# Shaping a nanobody against a bacterial NTF2 family protein

The target is a bacterial protein of the nuclear transport factor 2 (NTF2) family, possibly a single domain of it. The site is largely helical, mixing leucines and aromatic residues with lysines, and includes a strand end and a short loop.

Target sequence: MTEPREIATQFFEAFARRDAETMGSLYRDDATFSDPAFPDLDAQGVRDMWSMLLSRSKDLAITFEVLGENGAVVQTRWVARYTFSGTGRKVENIVTSSQTIVGGKIQKQVDAFDFWRWSGQALGLSGKLLGWSGFLRKKVQGVAAKGLATFREKRRQTS

Starting nanobody: EVQLVESGGGTVQPGGSLRLSCEVSGTDLTVLGLGWDRQAPGKQRELVATIAWNGPTAYADSVKGRFAISRDKDKNTVYLEMNNLKPEDTAVYYCDVLSLDEEEGEIFQSWGQGTQVTVSS

In silico complex, binder last:
């Protein structure tokens, strides 16, 4: 059986080379995903989300370090550097992923990052002034969900 | 379509005052924040003041105590009261808005065309 940390390593190596198809193939069909912007995605949702992020950003670059495993759960720290397109601001987002590996694939992924820090970087001083609040977080979640829905609709029309 | 209309610029003597206003119109978008930037000739654009939708404000150090940002919640209008103006405040002043478009799934920043403020003796 492939060790859980080997699956996590394959995932983040694929991410670093911008291979969204390999990233998506590492999820089980029953997988779930959450992060501060996308709090509830199913398997196809998370596959599409990674495809969307990589297709929309030409300058997204990541580095990562697998921190360890506890049973089937692998923790990885990774850093995303990119330009937030709506504002043109540079972002350095520090993320911890917890991936639960079942049958050699990802069954559950929970990503955590400091939302307040992210909002100040991506949205400027308005983001810093608002980012501690549940209001901004919920608005960002709504925008993210709509952006993903639009991306999925466009792919169906062009594939 | 977000439209930003600045007004209130002009020429004043050092120590004088001006009040800038900016009306955000043509939109049902959620406004997350309103602010002012400025750009002097040959210099980079810099933040002057920001007010978030729920009231908190922030200022550049160079204008603290002299400038005051405020807004009219009913009209998405933002004001900049500029007091004790100095020659170094001479710049084009740009209104900015941070908008959220729930229908298109976007958060974005927009700027107006600017209004000239000149402080000269």
């Amino acid at each position: 059986m492939t060790e859980p940390r080997e699956i996590a390593t394959q995932f983040f190596e694929a991410f670093a080379r911008r291979d969204a198809e390999t990233m998506g193939s590492l999820y089980r069909d029953d997988a779930t995903f959450s992060d501060p912007a996308f709090p509830d995605l199913d398997a196809q949702g998370v596959r599409d989300m990674w495809s969307m992020l990589l297709s929309r950003s030409k300058d997204l670059a990541i580095t990562f370090e697998v921190l360890g495993e506890n049973g089937a759960v692998v923790q990885t720290r990774w850093v995303a550097r990119y330009t937030f397109s709506g504002t043109g601001r540079k972002v350095e987002n520090i993320v911890t992923s917890s991936q639960t590996i079942v049958g050699g694939k990802i069954q559950k992924q929970v990503d955590a990052f400091d939302f307040w820090r992210w909002s100040g970087q991506a949205l400027g001083l308005s983001g810093k002034l608002l980012g501690w609040s549940g209001f901004l977080r919920k608005k960002v979640q709504g925008v993210a969900a709509k952006g993903l829905a639009t991306f999925r609709e466009k792919r169906r029309q062009t594939s | 379509e977000v439209q930003l209309v600045e007004s209130g610029g002009g020429t004043v003597q050092p120590g004088g005052s001006l009040r800038l206003s900016c009306e955000v119109s043509g939109t049902d978008l959620t406004v997350l924040g309103l602010g002012w930037d400025r750009q002097a000739p040959g210099k980079q654009r810099e933040l002057v003041a920001t007010i978030a939708w729920n009231g908190p404000t922030a200022y550049a150090d160079s204008v603290k105590g002299r400038f005051a940002i405020s807004r009219d919640k009913d009209k998405n209008t933002v004001y900049l009261e500029m007091n004790n103006l100095k020659p170094e405040d001479t710049a084009v002043y740009y209104c900015d808005v941070l908008s959220l478009d729930e229908e298109e799934g976007e958060i974005f920043q927009s700027w107006g065309q600017g209004t000239q403020v000149t402080v000269s003796s």

Numbering runs sequentially along each chain, without an antibody scheme. Every structure and binding effect here is computed, and none is measured. At each step a script makes swaps in the baseline, the best design so far.

Initially, the nanobody's CDR2 lies against target L125, L129, L130 and F135. Its CDR3 reaches target L123, K139, V143 and the loop around G86.

## Step 1: A52T+P56R+L100I+G105A

When A52T+P56R+L100I+G105A is introduced into the starting design, predicted binding improves.

In CDR2, T52 keeps alanine's contacts with target L129 and L130. R56 rests on target L129 as proline did, and adds a hydrogen bond to its backbone. In CDR3, I100 preserves the contacts with target K139 and V143, while A105 settles against target K146, which glycine only grazed.

Elsewhere, binder T50 gains a hydrogen bond to target S126, and binder A58 and L98 meet target L125 and L123, respectively. A snugger overall fit may explain the gain, though no swap can be credited alone. All four enter the baseline.

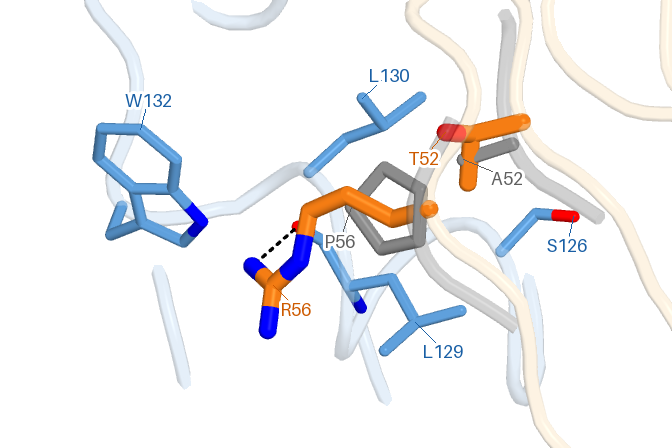
A52T and P56R beside target S126, L129, L130 and W132, with old side chains gray, new ones orange and target residues blue. These views use one predicted model apiece and draw its polar contacts as dashes; the discussion ignores those that don't recur across predictions.

## Step 2: T30W+N54M+A105D

With T30W+N54M+A105D, predicted binding goes down.

In CDR1, W30 lies against target F135 and K139, where threonine hardly reached. M54 only brushes target L130 and W132, and D105 contacts target K146 without forming a salt bridge. Binder E103 gains a backbone hydrogen bond to that lysine, but binder L32 loses target F135 and binder I107 loses target F84. The new contacts may come at the expense of better ones. The baseline stands.

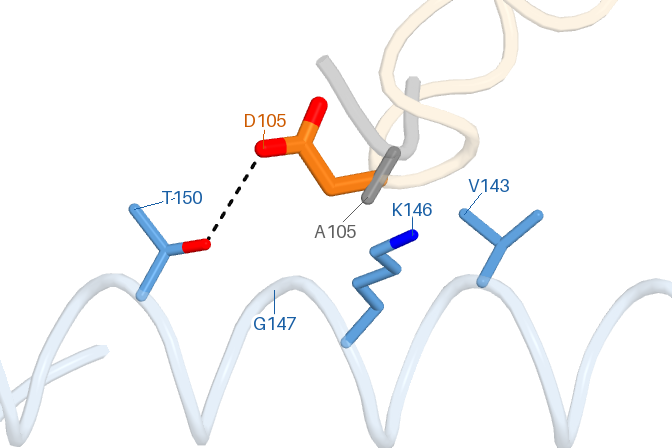
A105D with target V143, K146, G147 and T150.

## Step 3: W53V

W53V seems to enhance predicted affinity.

This CDR2 tryptophan touches target L130 and F135, whereas valine keeps only F135. The contacts alone do not explain the gain. Perhaps a compact hydrophobic side chain lets the loop sit more comfortably than a bulky ring does. V53 is carried forward.

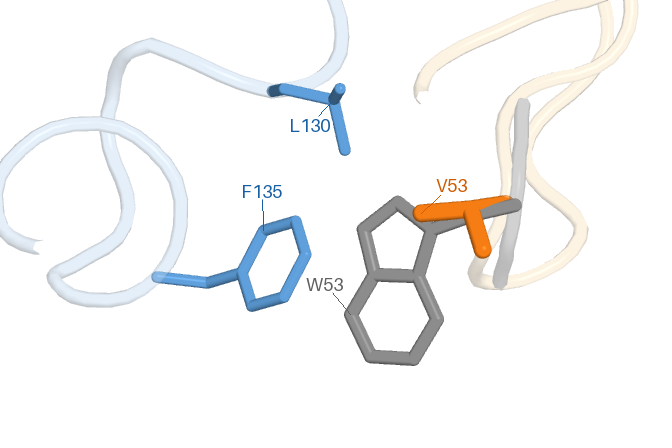
W53V next to target L130 and F135.

## Step 4: G33A+A58R+L98Y

For G33A+A58R+L98Y, the prediction is sharply reduced binding.

In the baseline, binder G33 grazes target S126, A58 rests on target L125, and L98 meets target L123. The variant cannot be placed reliably, so its contacts are unknown. All three side chains grow, and crowding against these leucines is one possible cause. None is kept.

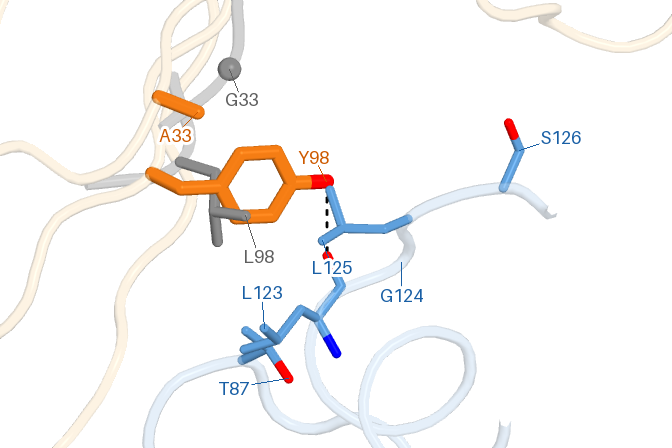
L98Y and G33A near target T87, L123, G124, L125 and S126.

## Step 5: G33A+T52A+A58E+Q109E

The mutant G33A+T52A+A58E+Q109E is classed as affinity-reducing in the prediction.

Binder A33 now presses on target S126, A52 retains target L129 and L130, and N54 gains target L130. In CDR3, E109 keeps the backbone hydrogen bond with target G86, touches target T87, and turns the hydrogen bond with target R89 into a salt bridge.

These contacts look favorable and leave the decline unexplained. One possible cost is that binder E58 puts a charge against the nonpolar target L125. The baseline is unchanged.

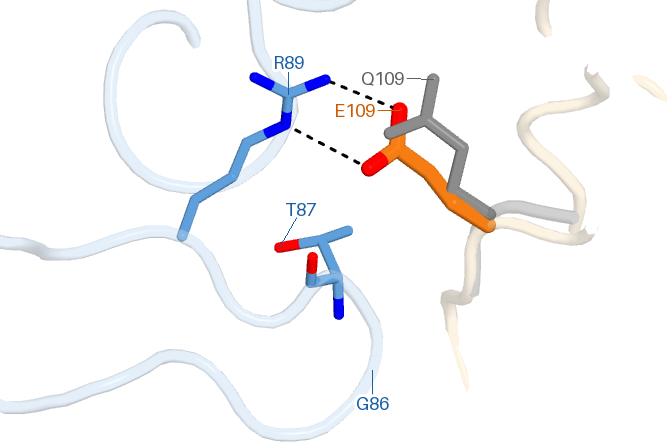
Q109E alongside target G86, T87 and R89.

## Step 6: L32F+T52R+A105L+E106L

Here is what L32F+T52R+A105L+E106L does: it greatly lowers predicted affinity.

Beforehand, binder L32 contacts target F135, T52 sits on target L129 and L130, and A105 meets target K146. Binder E106 skims target G86 and V143. Afterward, no dependable binding arrangement emerges. Three contacting side chains become larger, one also gaining a charge, which could disrupt the fit. The set is discarded.

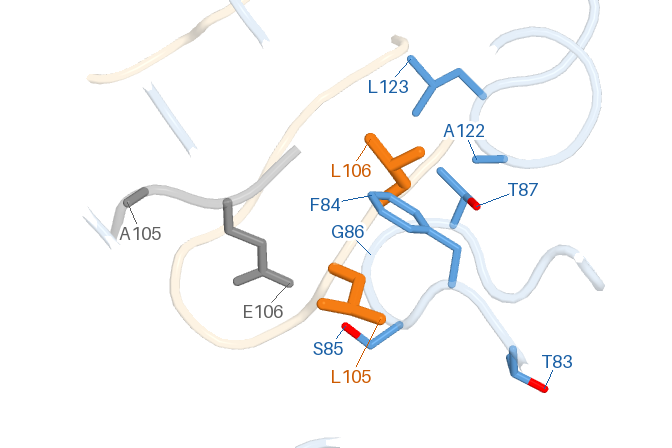
A105L and E106L, with the variant laid onto the earlier design's pose, near target F84, G86, T87 and L123.

## Step 7: T57S

When T57S is introduced, predicted binding is essentially unchanged.

Threonine and serine at this CDR2 position both make only glancing contact with target L129, so the lost methyl group probably contributes little. The baseline retains T57.

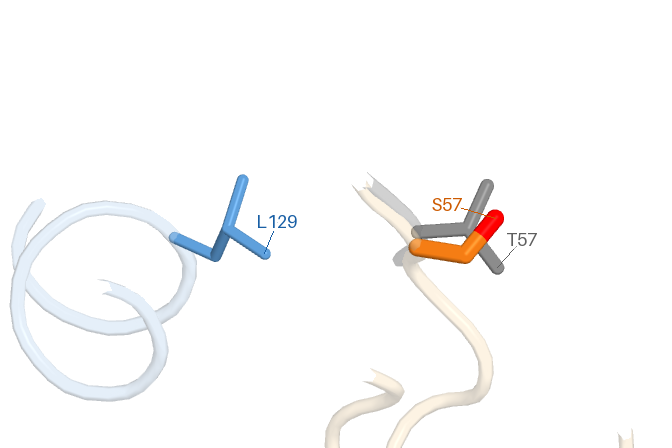
T57S beside target L129.

## Step 8: T50W+E102W+I107S+F108R

With T50W+E102W+I107S+F108R, predicted binding drops steeply.

In the baseline, binder T50 lies just within reach of target L125, S126 and L129, and E102 makes a backbone hydrogen bond with target K146. Binder I107 nestles among target F84, L123 and V143, and F108 covers target G86.

The variant's position is too uncertain to assign contacts. Serine would leave the hydrophobic cluster poorly filled, and the tryptophans may not fit, but these effects cannot be separated. Nothing is carried forward.

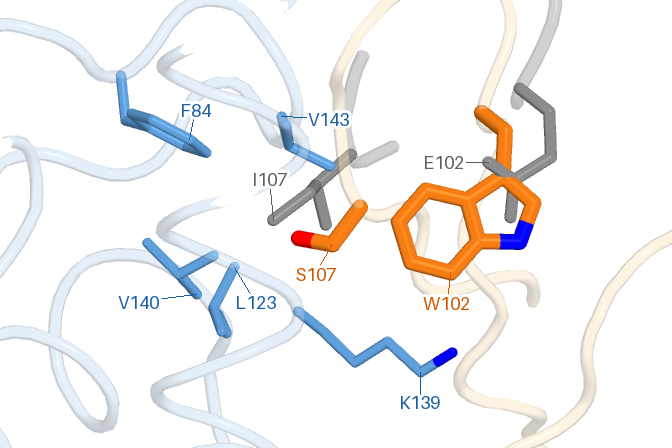
I107S and E102W with target F84, L123, K139, V140 and V143.

## Step 9: R56K+A58H+I107L

R56K+A58H+I107L seems to diminish predicted affinity severely.

Baseline R56 lies along target L129 and W132, A58 against target L125, and I107 in its hydrophobic cluster. Again the variant has no trustworthy placement. Two swaps look conservative, yet lysine lacks arginine's flat guanidinium group, and leucine branches differently from isoleucine. Histidine may also crowd target L125. Any of these could matter, and the baseline stays.

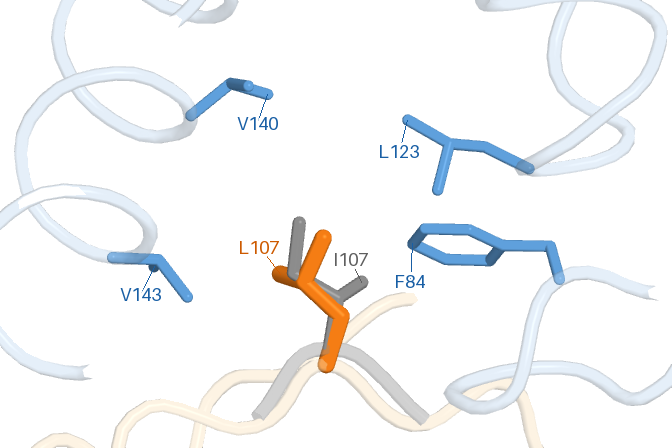
I107L among target F84, L123, V140 and V143.

## Step 10: G33A+T52A+E103D+Q109R

For G33A+T52A+E103D+Q109R, the prediction is about the same binding.

Binder A33 and D103 remain marginal to target S126 and K146, and A52 keeps target L129 and L130. R109 preserves the backbone bond with target G86, but trades glutamine's hydrogen bond to target R89 for one to the backbone of target L123. Binder N54 gains a hydrogen bond to the backbone of target L129, while binder I107 loses target L123. Gains and losses may cancel, and none of the swaps is adopted.

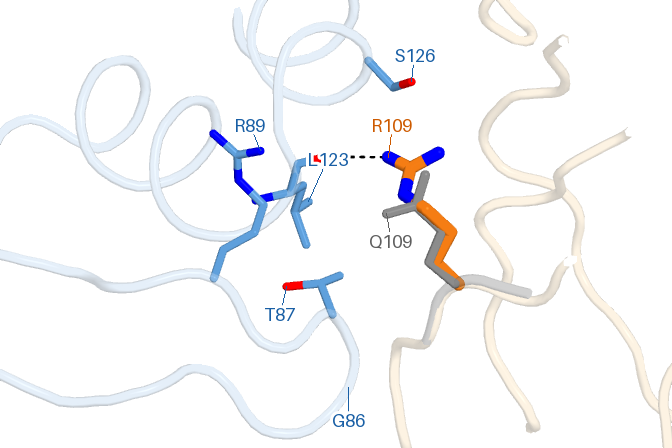
Q109R with target G86, T87, R89, L123 and S126.

## Step 11: G33A+N54T+Q109R

The mutant G33A+N54T+Q109R is predicted to be affinity-enhancing.

Binder A33 still only grazes target S126. T54 rests on target F135, where asparagine merely brushed target L130, and threonine's methyl group suits an aromatic face. R109 keeps the backbone bond with target G86 and gives up target R89, hydrogen bonding instead to target S126 and the backbone of target L123. Binder I107 again loses target L123.

Compared with step 10, this variant has T54 and retains T52 and E103, so the gain cannot be assigned to N54T alone. All three swaps join the baseline.

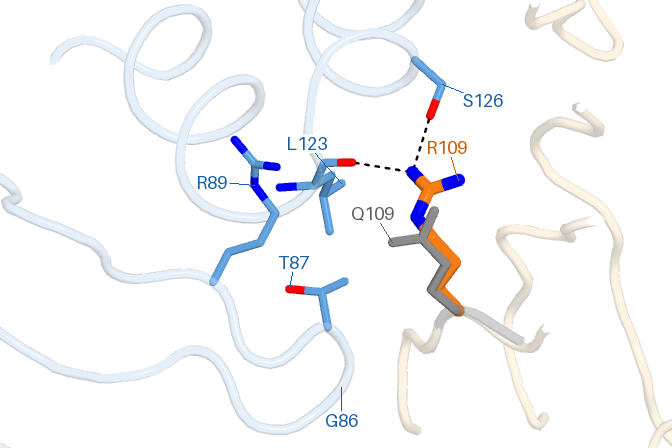
Q109R amid target G86, T87, R89, L123 and S126.

## Step 12: T52S+E106S+R109K

Here is the effect of T52S+E106S+R109K: it lowers predicted affinity.

Binder S52 holds target L130 but loses L129, and S106 remains peripheral. K109 keeps the backbone bond with target G86 but loses the hydrogen bonds to target L123 and S126, plausibly because lysine cannot span both as arginine does. A hydrogen bond from binder T50 to target S126 apparently does not compensate. The baseline stands.

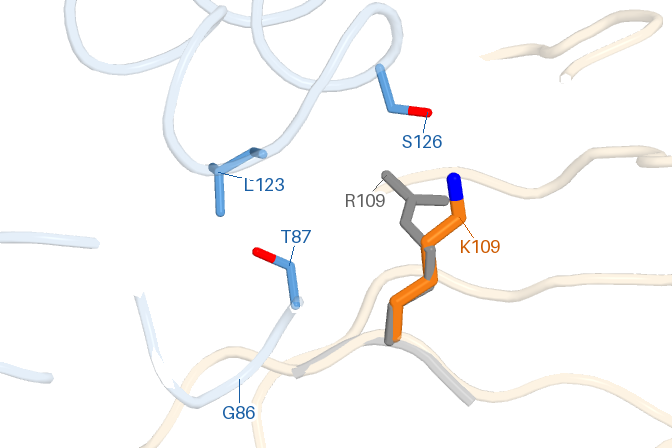
R109K near target G86, T87, L123 and S126.

## Step 13: L34M

When L34M is introduced, predicted binding hardly changes.

Neither side chain at this CDR1 position touches the target consistently, and both are hydrophobic and similar in size. L34 stays.

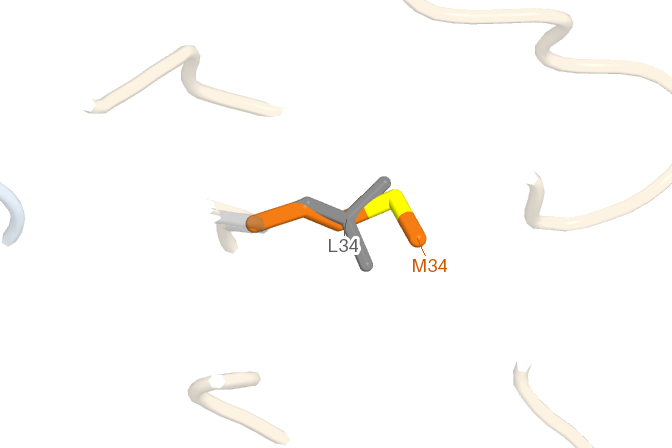
L34M, with no target residue close enough to draw.

## Step 14: E104R

With E104R, predicted binding stays put.

Although it lies in CDR3, this position has no stable target contact as glutamate or arginine, which probably explains why reversing its charge matters so little. E104 stays.

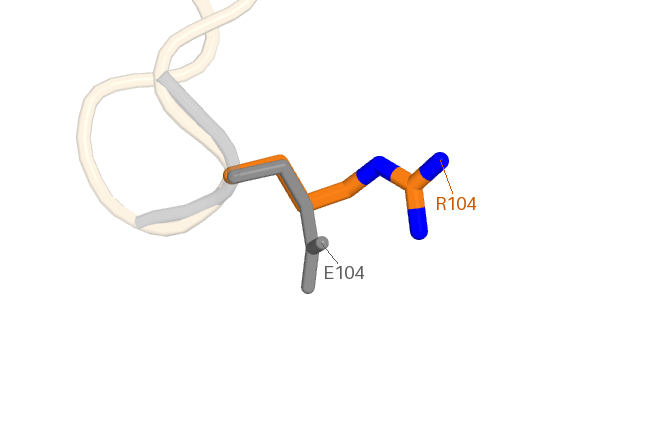
E104R, too far from the target for any of its residues to appear.

## Step 15: L29I

L29I seems to leave predicted affinity intact.

This CDR1 swap exchanges two isomers, neither in lasting contact with the target. L29 stays.

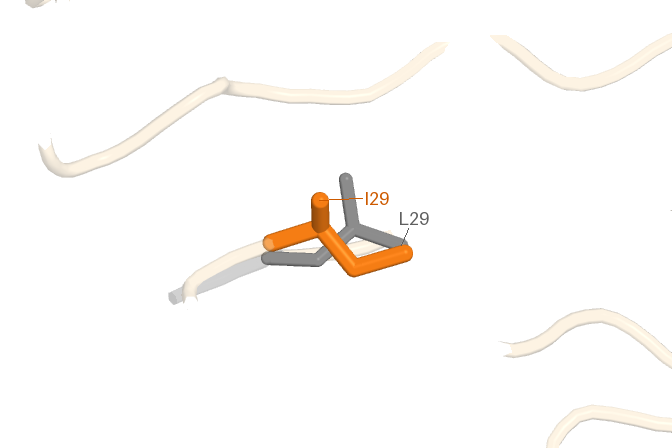
L29I, shown without target residues because none is near enough.

## The resulting design

The best design is that of step 11, carrying G33A+A52T+W53V+N54T+P56R+L100I+G105A+Q109R. It is predicted to bind far better than the start, with a confidently modelled interface.

Final sequence: EVQLVESGGGTVQPGGSLRLSCEVSGTDLTVLALGWDRQAPGKQRELVATITVTGRTAYADSVKGRFAISRDKDKNTVYLEMNNLKPEDTAVYYCDVLSIDEEEAEIFRSWGQGTQVTVSS

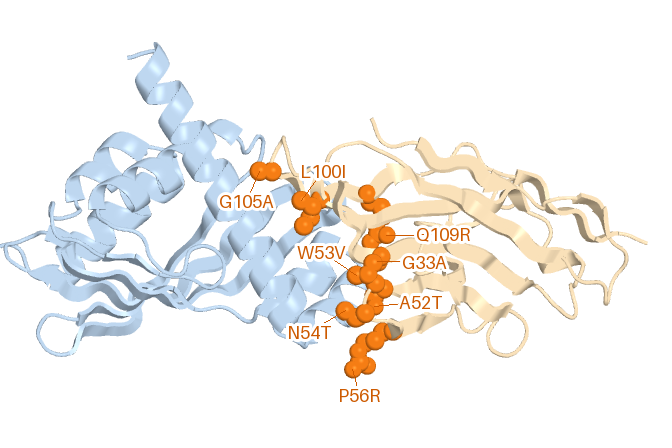
The final complex, with the target pale blue, the binder pale orange and side chains that differ from the start as orange spheres.

## What this target wants

The predictions favor compact side chains against the target's hydrophobic helices. Binder L32, V53 and T54 share target F135, and valine over tryptophan at 53 is the only gain isolated to one swap. Binder T52 covers target L129 and L130, L47 and A58 meet target L125, and the long R56 lies along target L129 and W132.

In CDR3, the favored arrangement puts aliphatic residues on nonpolar surfaces: L98 on target L123, I100 on target K139 and V143, A105 on target K146, and I107 on target F84 and V143. Binder F108 covers target G86, and E102 makes a backbone hydrogen bond with target K146. Binder R109 pairs its backbone with target G86 and hydrogen bonds to target L123 and S126.

The predictions argue against bulky or charged residues at binder 52 and 58, replacing I107, and lysine in place of either interface arginine, although all this evidence comes from grouped swaps. Added contacts or a salt bridge do not guarantee better predicted binding, and the swaps tried at binder 29, 34, 57 and 104 make little difference.